The target was the mRNA interferase MazF from Carboxydocella.

Target sequence: MNGLEIKRGDIVLARYFFNDRERTGPVLVIQNNWGNRVSPLVIVAPIVPCKPGDCLDDPLQVPLGAENAAETGLKNSSVLLNVILTIERKRLLEIIGRLPGRLVPKIEAGLKFSLGLEQGGN

Starting nanobody, numbered sequentially along the chain: EVQLVESGGGLVQPGGSLRLSCAASGVTVSDYTMGWFRQAPGKGREFVATHLRFFGIDRTNYADSVKGRFTISRDNAGNSVYLQMNSLRAEDTAVYYCLFRYLRDGPTLRLITYWGQGTQVTVSS

Computed backbone of the complex, before any changes:
């Protein structure tokens, strides 16, 4: 294996299943770096295209716009924080970018909403 | 193709209330977001509220400027969403656009958004 060294916040091209259909596309690595070093599994959130100007301020869907393309390698896309997948590490094909540090709080807030980890949690 | 019909806009005095409605037709998916953005003259579209349906679980989210004053709700029997707007202020004056957004599971996985034509809300004495 080419030995991809993945870290939390990496944007990686991956082959994954959604609704019993195999897809190839970018994912955001959301698993902690202990797991990223030692586990054959990786926890990810898919990144999917949207039209320019349709990127919404929705806490469960974080847009990756053209202003971030140098870091992310993407534009006109959103991270789906209500679609959390565990996939085999071998399904990760190529690191294509990284989540900008300024977006980390928004990603983390969306994950907390999605997983019911807010104070008073549901 | 999804089509959106908005209603309920109008002229209201500060402190008043309005209820916006948006009905979606042509819906073929069970998981989607509906909600409202608004656009005041000379400004970009601004998020107001969303109602996400995902695996039968509903989530609402609000812009900070409207929390505690606006309530988004959904008609379980149909694909309609409502925005109850209370304690209206002059700064709430805008065209309010309904949206419908879903994850299209086709050859590629994409987020698709449809927009309504807009309904005017004017808060003025």

Every structure and effect on binding described here was computed rather than measured.

## Mutant 1

With Thr33→Ile/Arg101→Tyr, computed binding went down. Thr33 in CDR1 had only grazed MazF Asp58, whereas Arg101 in CDR3 had rested against MazF Leu56 and hydrogen-bonded to Gln61. The mutant could not be placed reliably on the target. A rigid ring may have fitted poorly at 101, but the substitutions were not tested separately.

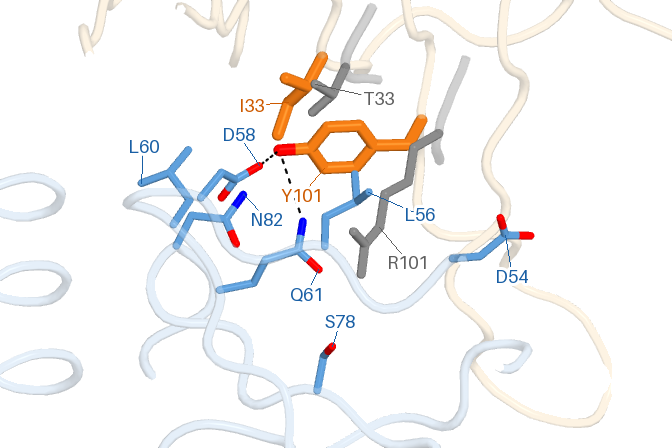
Arg101→Tyr and Thr33→Ile, with old side chains in gray, new ones in orange and MazF residues, including Leu56, Asp58 and Gln61, in blue. Throughout, dashed lines are the polar contacts of just the one model drawn; the text follows the consensus of the predictions, so the two can differ.

## Mutant 2

The modelled interface deteriorated sharply with Gly106→Gln/Leu111→Ile/Thr113→Arg. In the starting CDR3, the Gly106 backbone had hydrogen-bonded to MazF Arg21 and Arg23, Leu111 had paired backbones with MazF Pro49, and Thr113 had lain against MazF Asp54. No dependable complex emerged to show which change was responsible.

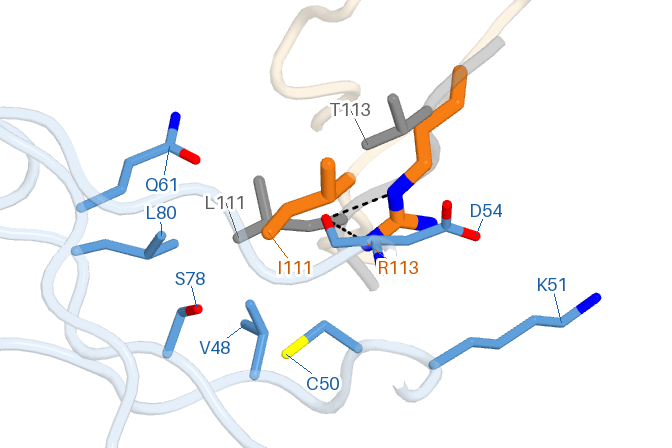
Leu111→Ile and Thr113→Arg near MazF Val48, Asp54 and Gln61.

## Mutant 3

Gly106→Ala left computed binding about the same. Alanine lost the backbone hydrogen bonds to MazF Arg21 and Arg23 and merely brushed Arg21. The backbone of binder Asp105 gained a bond to target Arg23, which may have compensated. The starting design remained the current lead.

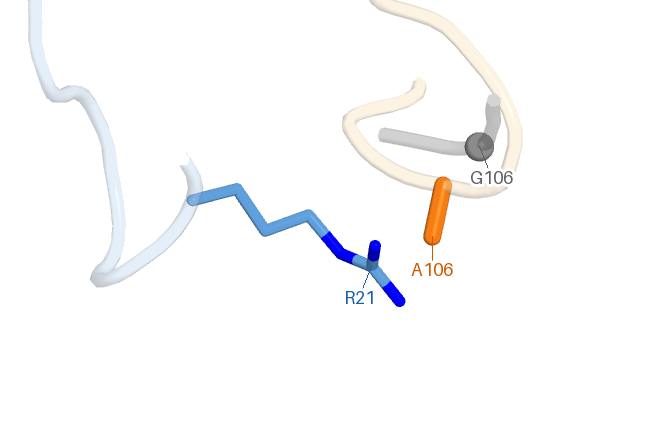
Gly106→Ala beside MazF Arg21.

## Mutant 4

Leu52→His/Asp105→Gly lowered computed binding. Leu52 in CDR2 had made a hydrophobic contact with MazF Leu60, while Asp105 had formed a hydrogen bond with MazF Asn19 and a salt bridge with Arg23. A more polar residue at 52 or the lost charge could have mattered, but the mutant's placement was too uncertain to tell.

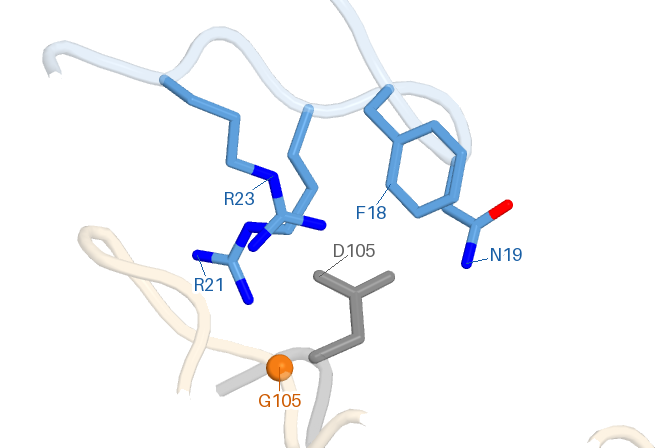
Asp105→Gly with MazF Phe18, Asn19, Arg21 and Arg23.

## Mutant 5

With Leu99→Pro, the modelled interface improved. Leu99, at the base of CDR3, had made no consistent target contact, and proline only grazed MazF Leu56. Elsewhere, however, binder Phe47 settled against MazF Asp58, and binder Thr50 against MazF Pro59. Proline restricts the backbone, so it may have acted indirectly by adjusting how the nanobody sat. This mutant became the current lead.

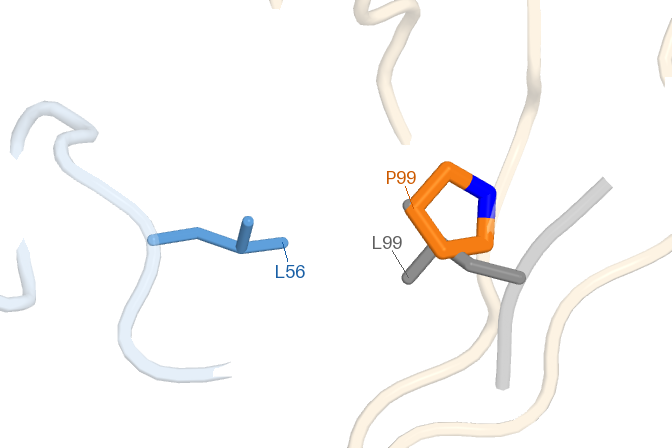
Leu99→Pro beside MazF Leu56.

## Mutant 6

Computed binding was essentially unchanged by Arg59→Lys. In the current lead, this CDR2 arginine formed a salt bridge with MazF Glu118 and a hydrogen bond to the backbone of MazF Asn122. Lysine lay against MazF Phe113 instead, suggesting that those polar contacts were replaceable. The substitution was not kept.

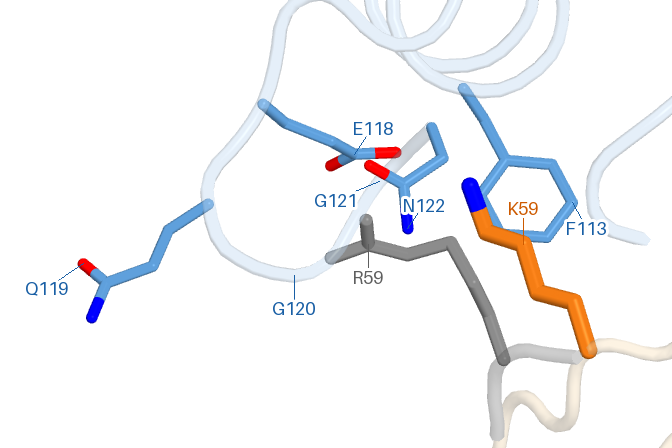
Arg59→Lys near MazF Phe113, Glu118 and Asn122.

## Mutant 7

Pro99→Val/Gly106→Glu made the modelled interface deteriorate. Glu106 formed a salt bridge with MazF Arg21 in place of glycine's backbone hydrogen bonds. Val99 found no steady partner, and binder Phe47 and Thr50 lost the contacts that had arrived with proline. That reversal supported a structural role for Pro99, although either substitution could have contributed to the decline.

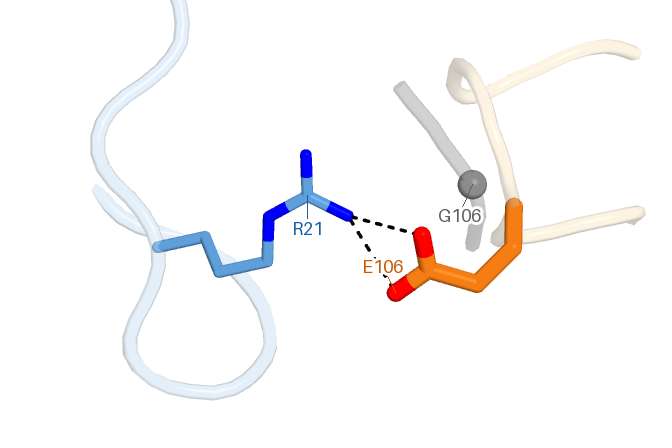
Gly106→Glu beside MazF Arg21.

## Mutant 8

Computed binding fell steeply with Asp105→Trp. The substitution removed the carboxylate that had engaged MazF Asn19 and Arg23, and no reliable binding mode was found. The bulky indole may have crowded this polar site, though this mutant alone could not separate added size from lost charge.

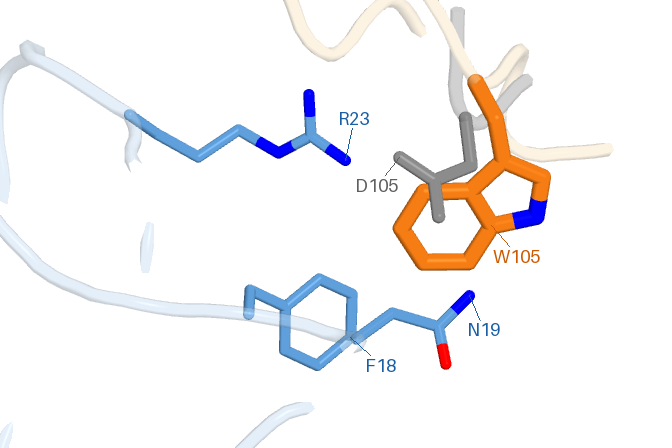
Asp105→Trp with MazF Phe18, Asn19 and Arg23.

## Mutant 9

With Leu52→Phe/Arg101→Gln, computed binding went up. Phe52 kept the contact with MazF Leu60 and also reached Phe113 on a target helix. Gln101 gave up the salt bridge to MazF Asp58 that arginine made in the current lead, but retained the contacts with MazF Leu56 and Gln61 and added a hydrogen bond to the target's Asp54 backbone. Binder Thr113 also bonded to that backbone, while binder Leu111 lost touch with MazF Gln61.

Wider hydrophobic coverage and a better polar fit were both plausible causes. The pair was carried forward in the current lead.

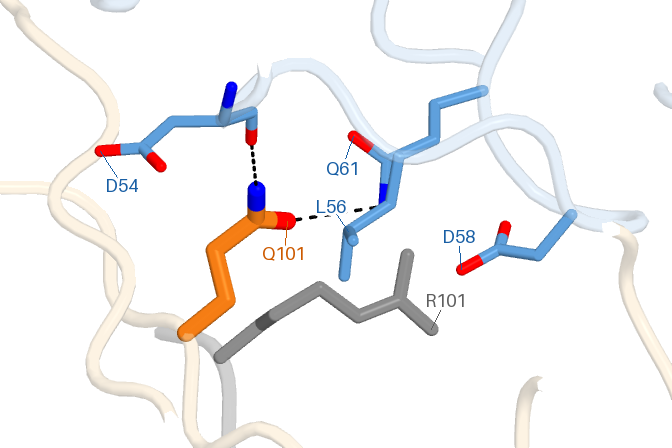
Arg101→Gln among MazF Asp54, Leu56, Asp58 and Gln61.

## Mutant 10

Thr108→Gln/Leu109→Gly/Thr113→Arg caused a large drop in computed binding. Thr108 had lacked a steady partner, but Leu109 had nestled against MazF Phe18, Arg23 and Val48, and Thr113 had engaged MazF Asp54. Stripping away the leucine side chain or enlarging residue 113 could each have been costly, but there was no trustworthy structure to distinguish them.

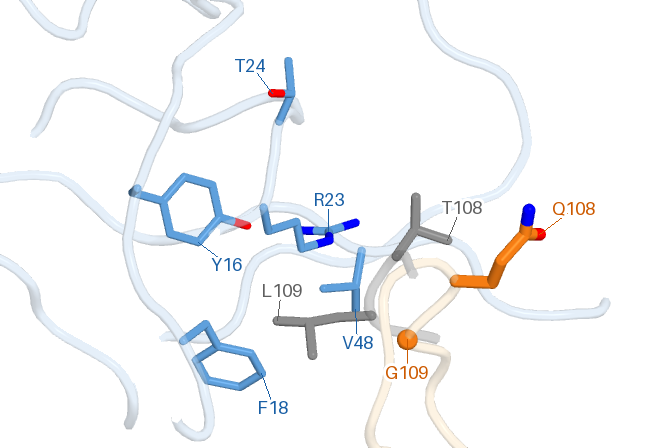
Leu109→Gly and Thr108→Gln near MazF Phe18, Arg23, Thr24 and Val48.

## Mutant 11

Asp105→Gly/Pro107→Leu/Thr108→Arg improved the modelled interface. Gly105 lost aspartate's side-chain interactions but hydrogen-bonded to MazF Arg23 through its backbone. Where Pro107 had only skimmed the target, Leu107 lay against MazF Arg23 and Thr24 and formed a backbone-to-backbone hydrogen bond with the latter. Arg108 made only slight contact with MazF Thr24.

Unlike proline, leucine has a backbone NH, which may have helped the loop pair with this target strand. No substitution was isolated, and all three entered the current lead.

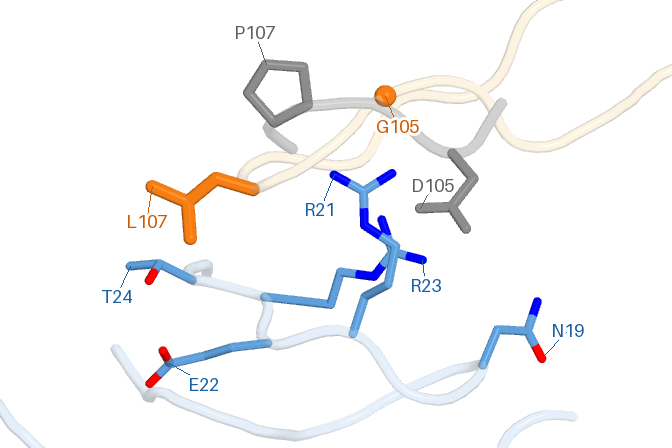
Asp105→Gly and Pro107→Leu alongside MazF Asn19, Arg23 and Thr24.

## Mutant 12

With Leu109→Ser/Leu111→Pro, the modelled interface deteriorated severely. Together, the leucines had covered a hydrophobic patch including MazF Phe18, Val48, Cys50 and Leu80. Serine is small and polar, and proline could have disrupted the backbone bond to MazF Pro49. Either might explain why the mutant found no convincing position on the target.

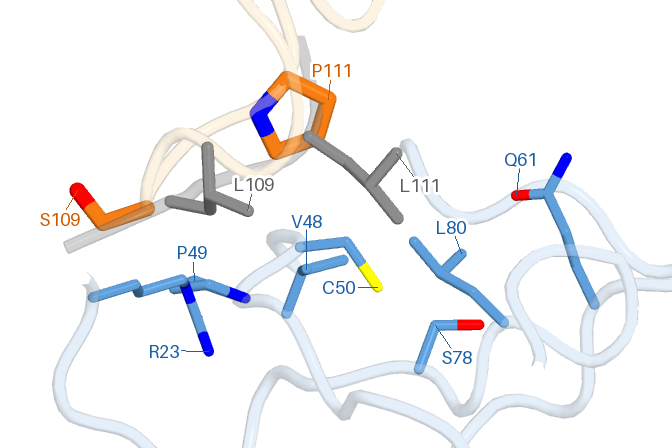
Leu109→Ser and Leu111→Pro near MazF Val48, Pro49, Cys50 and Leu80.

## Mutant 13

Gln101→Ala sent computed binding far down. Alanine could not make glutamine's hydrogen bonds to MazF Asp54 and Gln61, and it scarcely reached MazF Leu56. The nanobody shifted: its Arg45 lost a hydrogen bond to the MazF Gly53 backbone, and its Leu111 parted from MazF Val48 and Cys50. Gln101 thus appeared to hold neighbouring contacts in place as well.

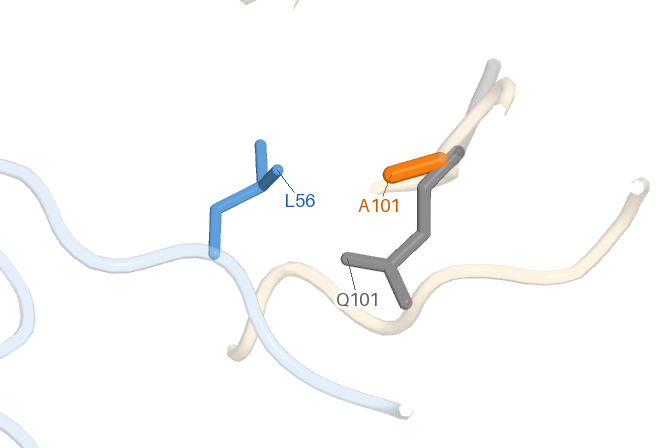
Gln101→Ala beside MazF Leu56, with the previous binder superimposed on the new pose.

## Mutant 14

Computed binding dropped greatly with Gln101→Asn. Asparagine retains the amide but is one methylene shorter, probably too short to span the MazF Asp54 backbone and Gln61. This remained an inference, because the complex could not be modelled with confidence.

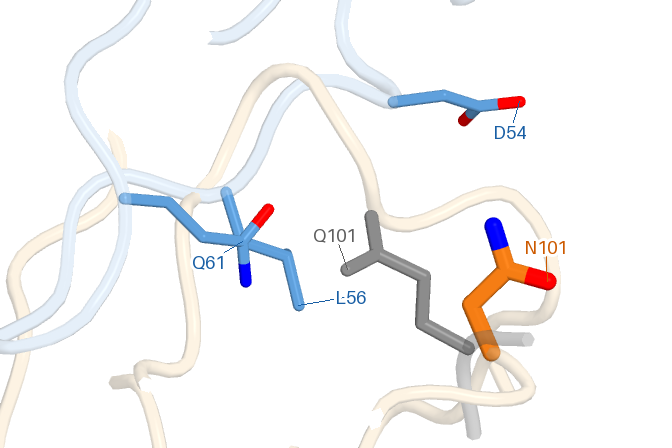
Gln101→Asn with MazF Asp54, Leu56 and Gln61, the mutant overlaid on the earlier design's pose.

## Mutant 15

Pro99→Asn/Gly106→Gln led to a marked deterioration of the modelled interface. In the current lead, Pro99 rested on MazF Leu56 and the Gly106 backbone bonded to MazF Arg23. Replacing a proline and a glycine could have reshaped CDR3, but no reliable structure was obtained to confirm this.

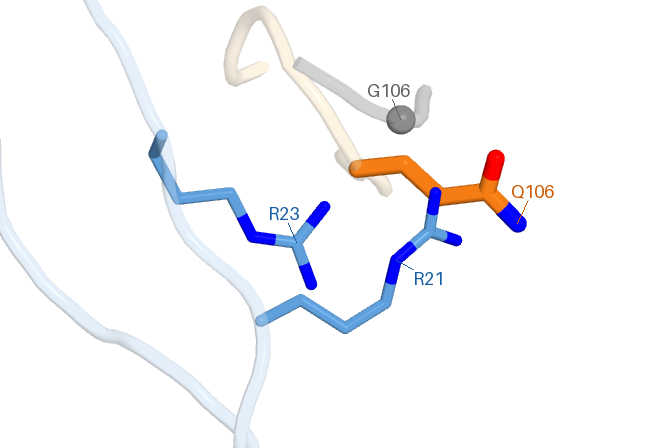
Gly106→Gln near MazF Arg21 and Arg23, the mutant overlaid on the earlier design's pose.

## Mutant 16

With Arg110→Glu, computed binding went down. Arginine had lightly touched MazF Val48 and Pro49, and glutamate brushed only the latter. These marginal contacts did not explain the result.

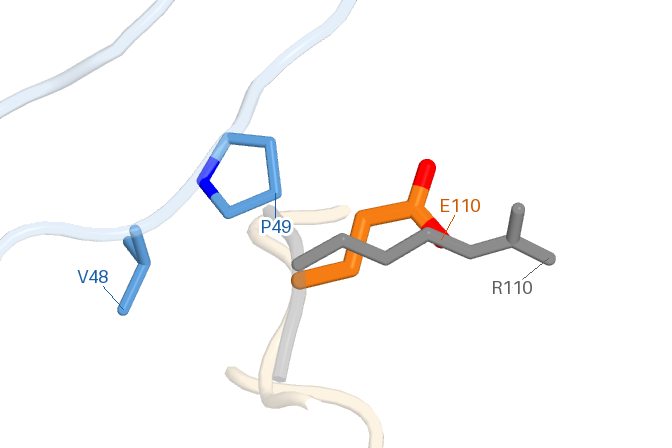
Arg110→Glu beside MazF Val48 and Pro49.

## Mutant 17

Thr33→Tyr/Gln101→Thr/Gly105→Glu lowered computed binding sharply. Tyr33 made no lasting contact, and Thr101 lost glutamine's hydrogen bonds, only grazing MazF Leu56 and Gln61. Glu105 gained a hydrogen bond to MazF Asn19 and a salt bridge with Arg23, but binder Leu107 lost its contact with that arginine and its backbone bond to MazF Thr24. The result agreed with those for other short residues at 101, although the substitutions could not be judged individually.

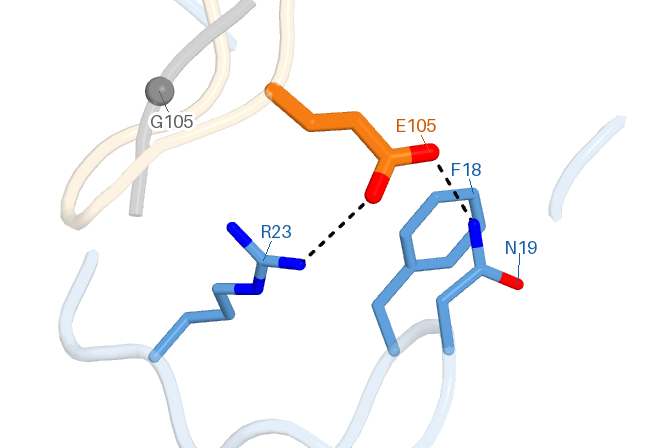
Gly105→Glu with MazF Phe18, Asn19 and Arg23.

## The final design

Mutant 11 was the best design overall, with far better predicted binding than the starting nanobody and a confidently modelled interface. It carried Leu52→Phe/Leu99→Pro/Arg101→Gln/Asp105→Gly/Pro107→Leu/Thr108→Arg.

Final sequence: EVQLVESGGGLVQPGGSLRLSCAASGVTVSDYTMGWFRQAPGKGREFVATHFRFFGIDRTNYADSVKGRFTISRDNAGNSVYLQMNSLRAEDTAVYYCPFQYLRGGLRLRLITYWGQGTQVTVSS

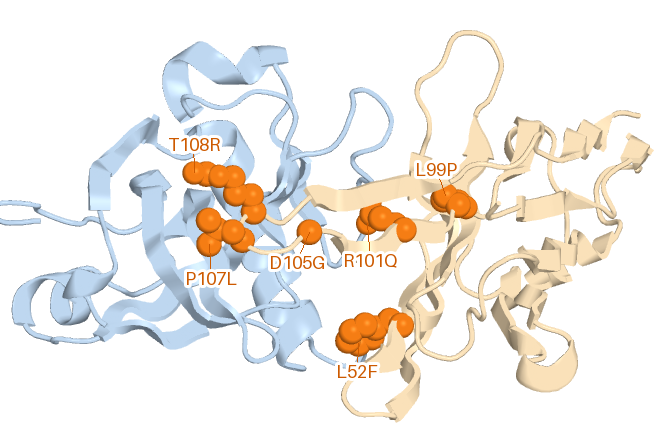
The final complex, with MazF in pale blue, the nanobody in pale orange and side chains that differ from the start as orange spheres.

The predictions favored a binder that gripped the MazF loop from Gly53 to Leu60. Binder position 101 was best served by glutamine, apparently long and polar enough to reach both the target's Asp54 backbone and Gln61. Binder Pro99, Thr50 and Thr113 lined the same loop, along with framework residues Phe37, Phe47 and Trp115, while an aromatic Phe52 bridged MazF Leu60 and Phe113.

They also favored leucines at binder positions 103, 109 and 111 over the hydrophobic patch of MazF Phe18, Val48 and Leu80. Between these, binder Gly105, Gly106 and Leu107 supplied backbone hydrogen bonds to target Arg23 and Thr24, although alanine had been tolerated at 106 in the starting design.

Single substitutions argued against short side chains at 101, tryptophan at 105 and glutamate at 110. Less directly, through combined substitutions, the predictions disfavored replacing Pro99, Leu109 or Leu111, and placing long side chains at 106 or arginine at 113.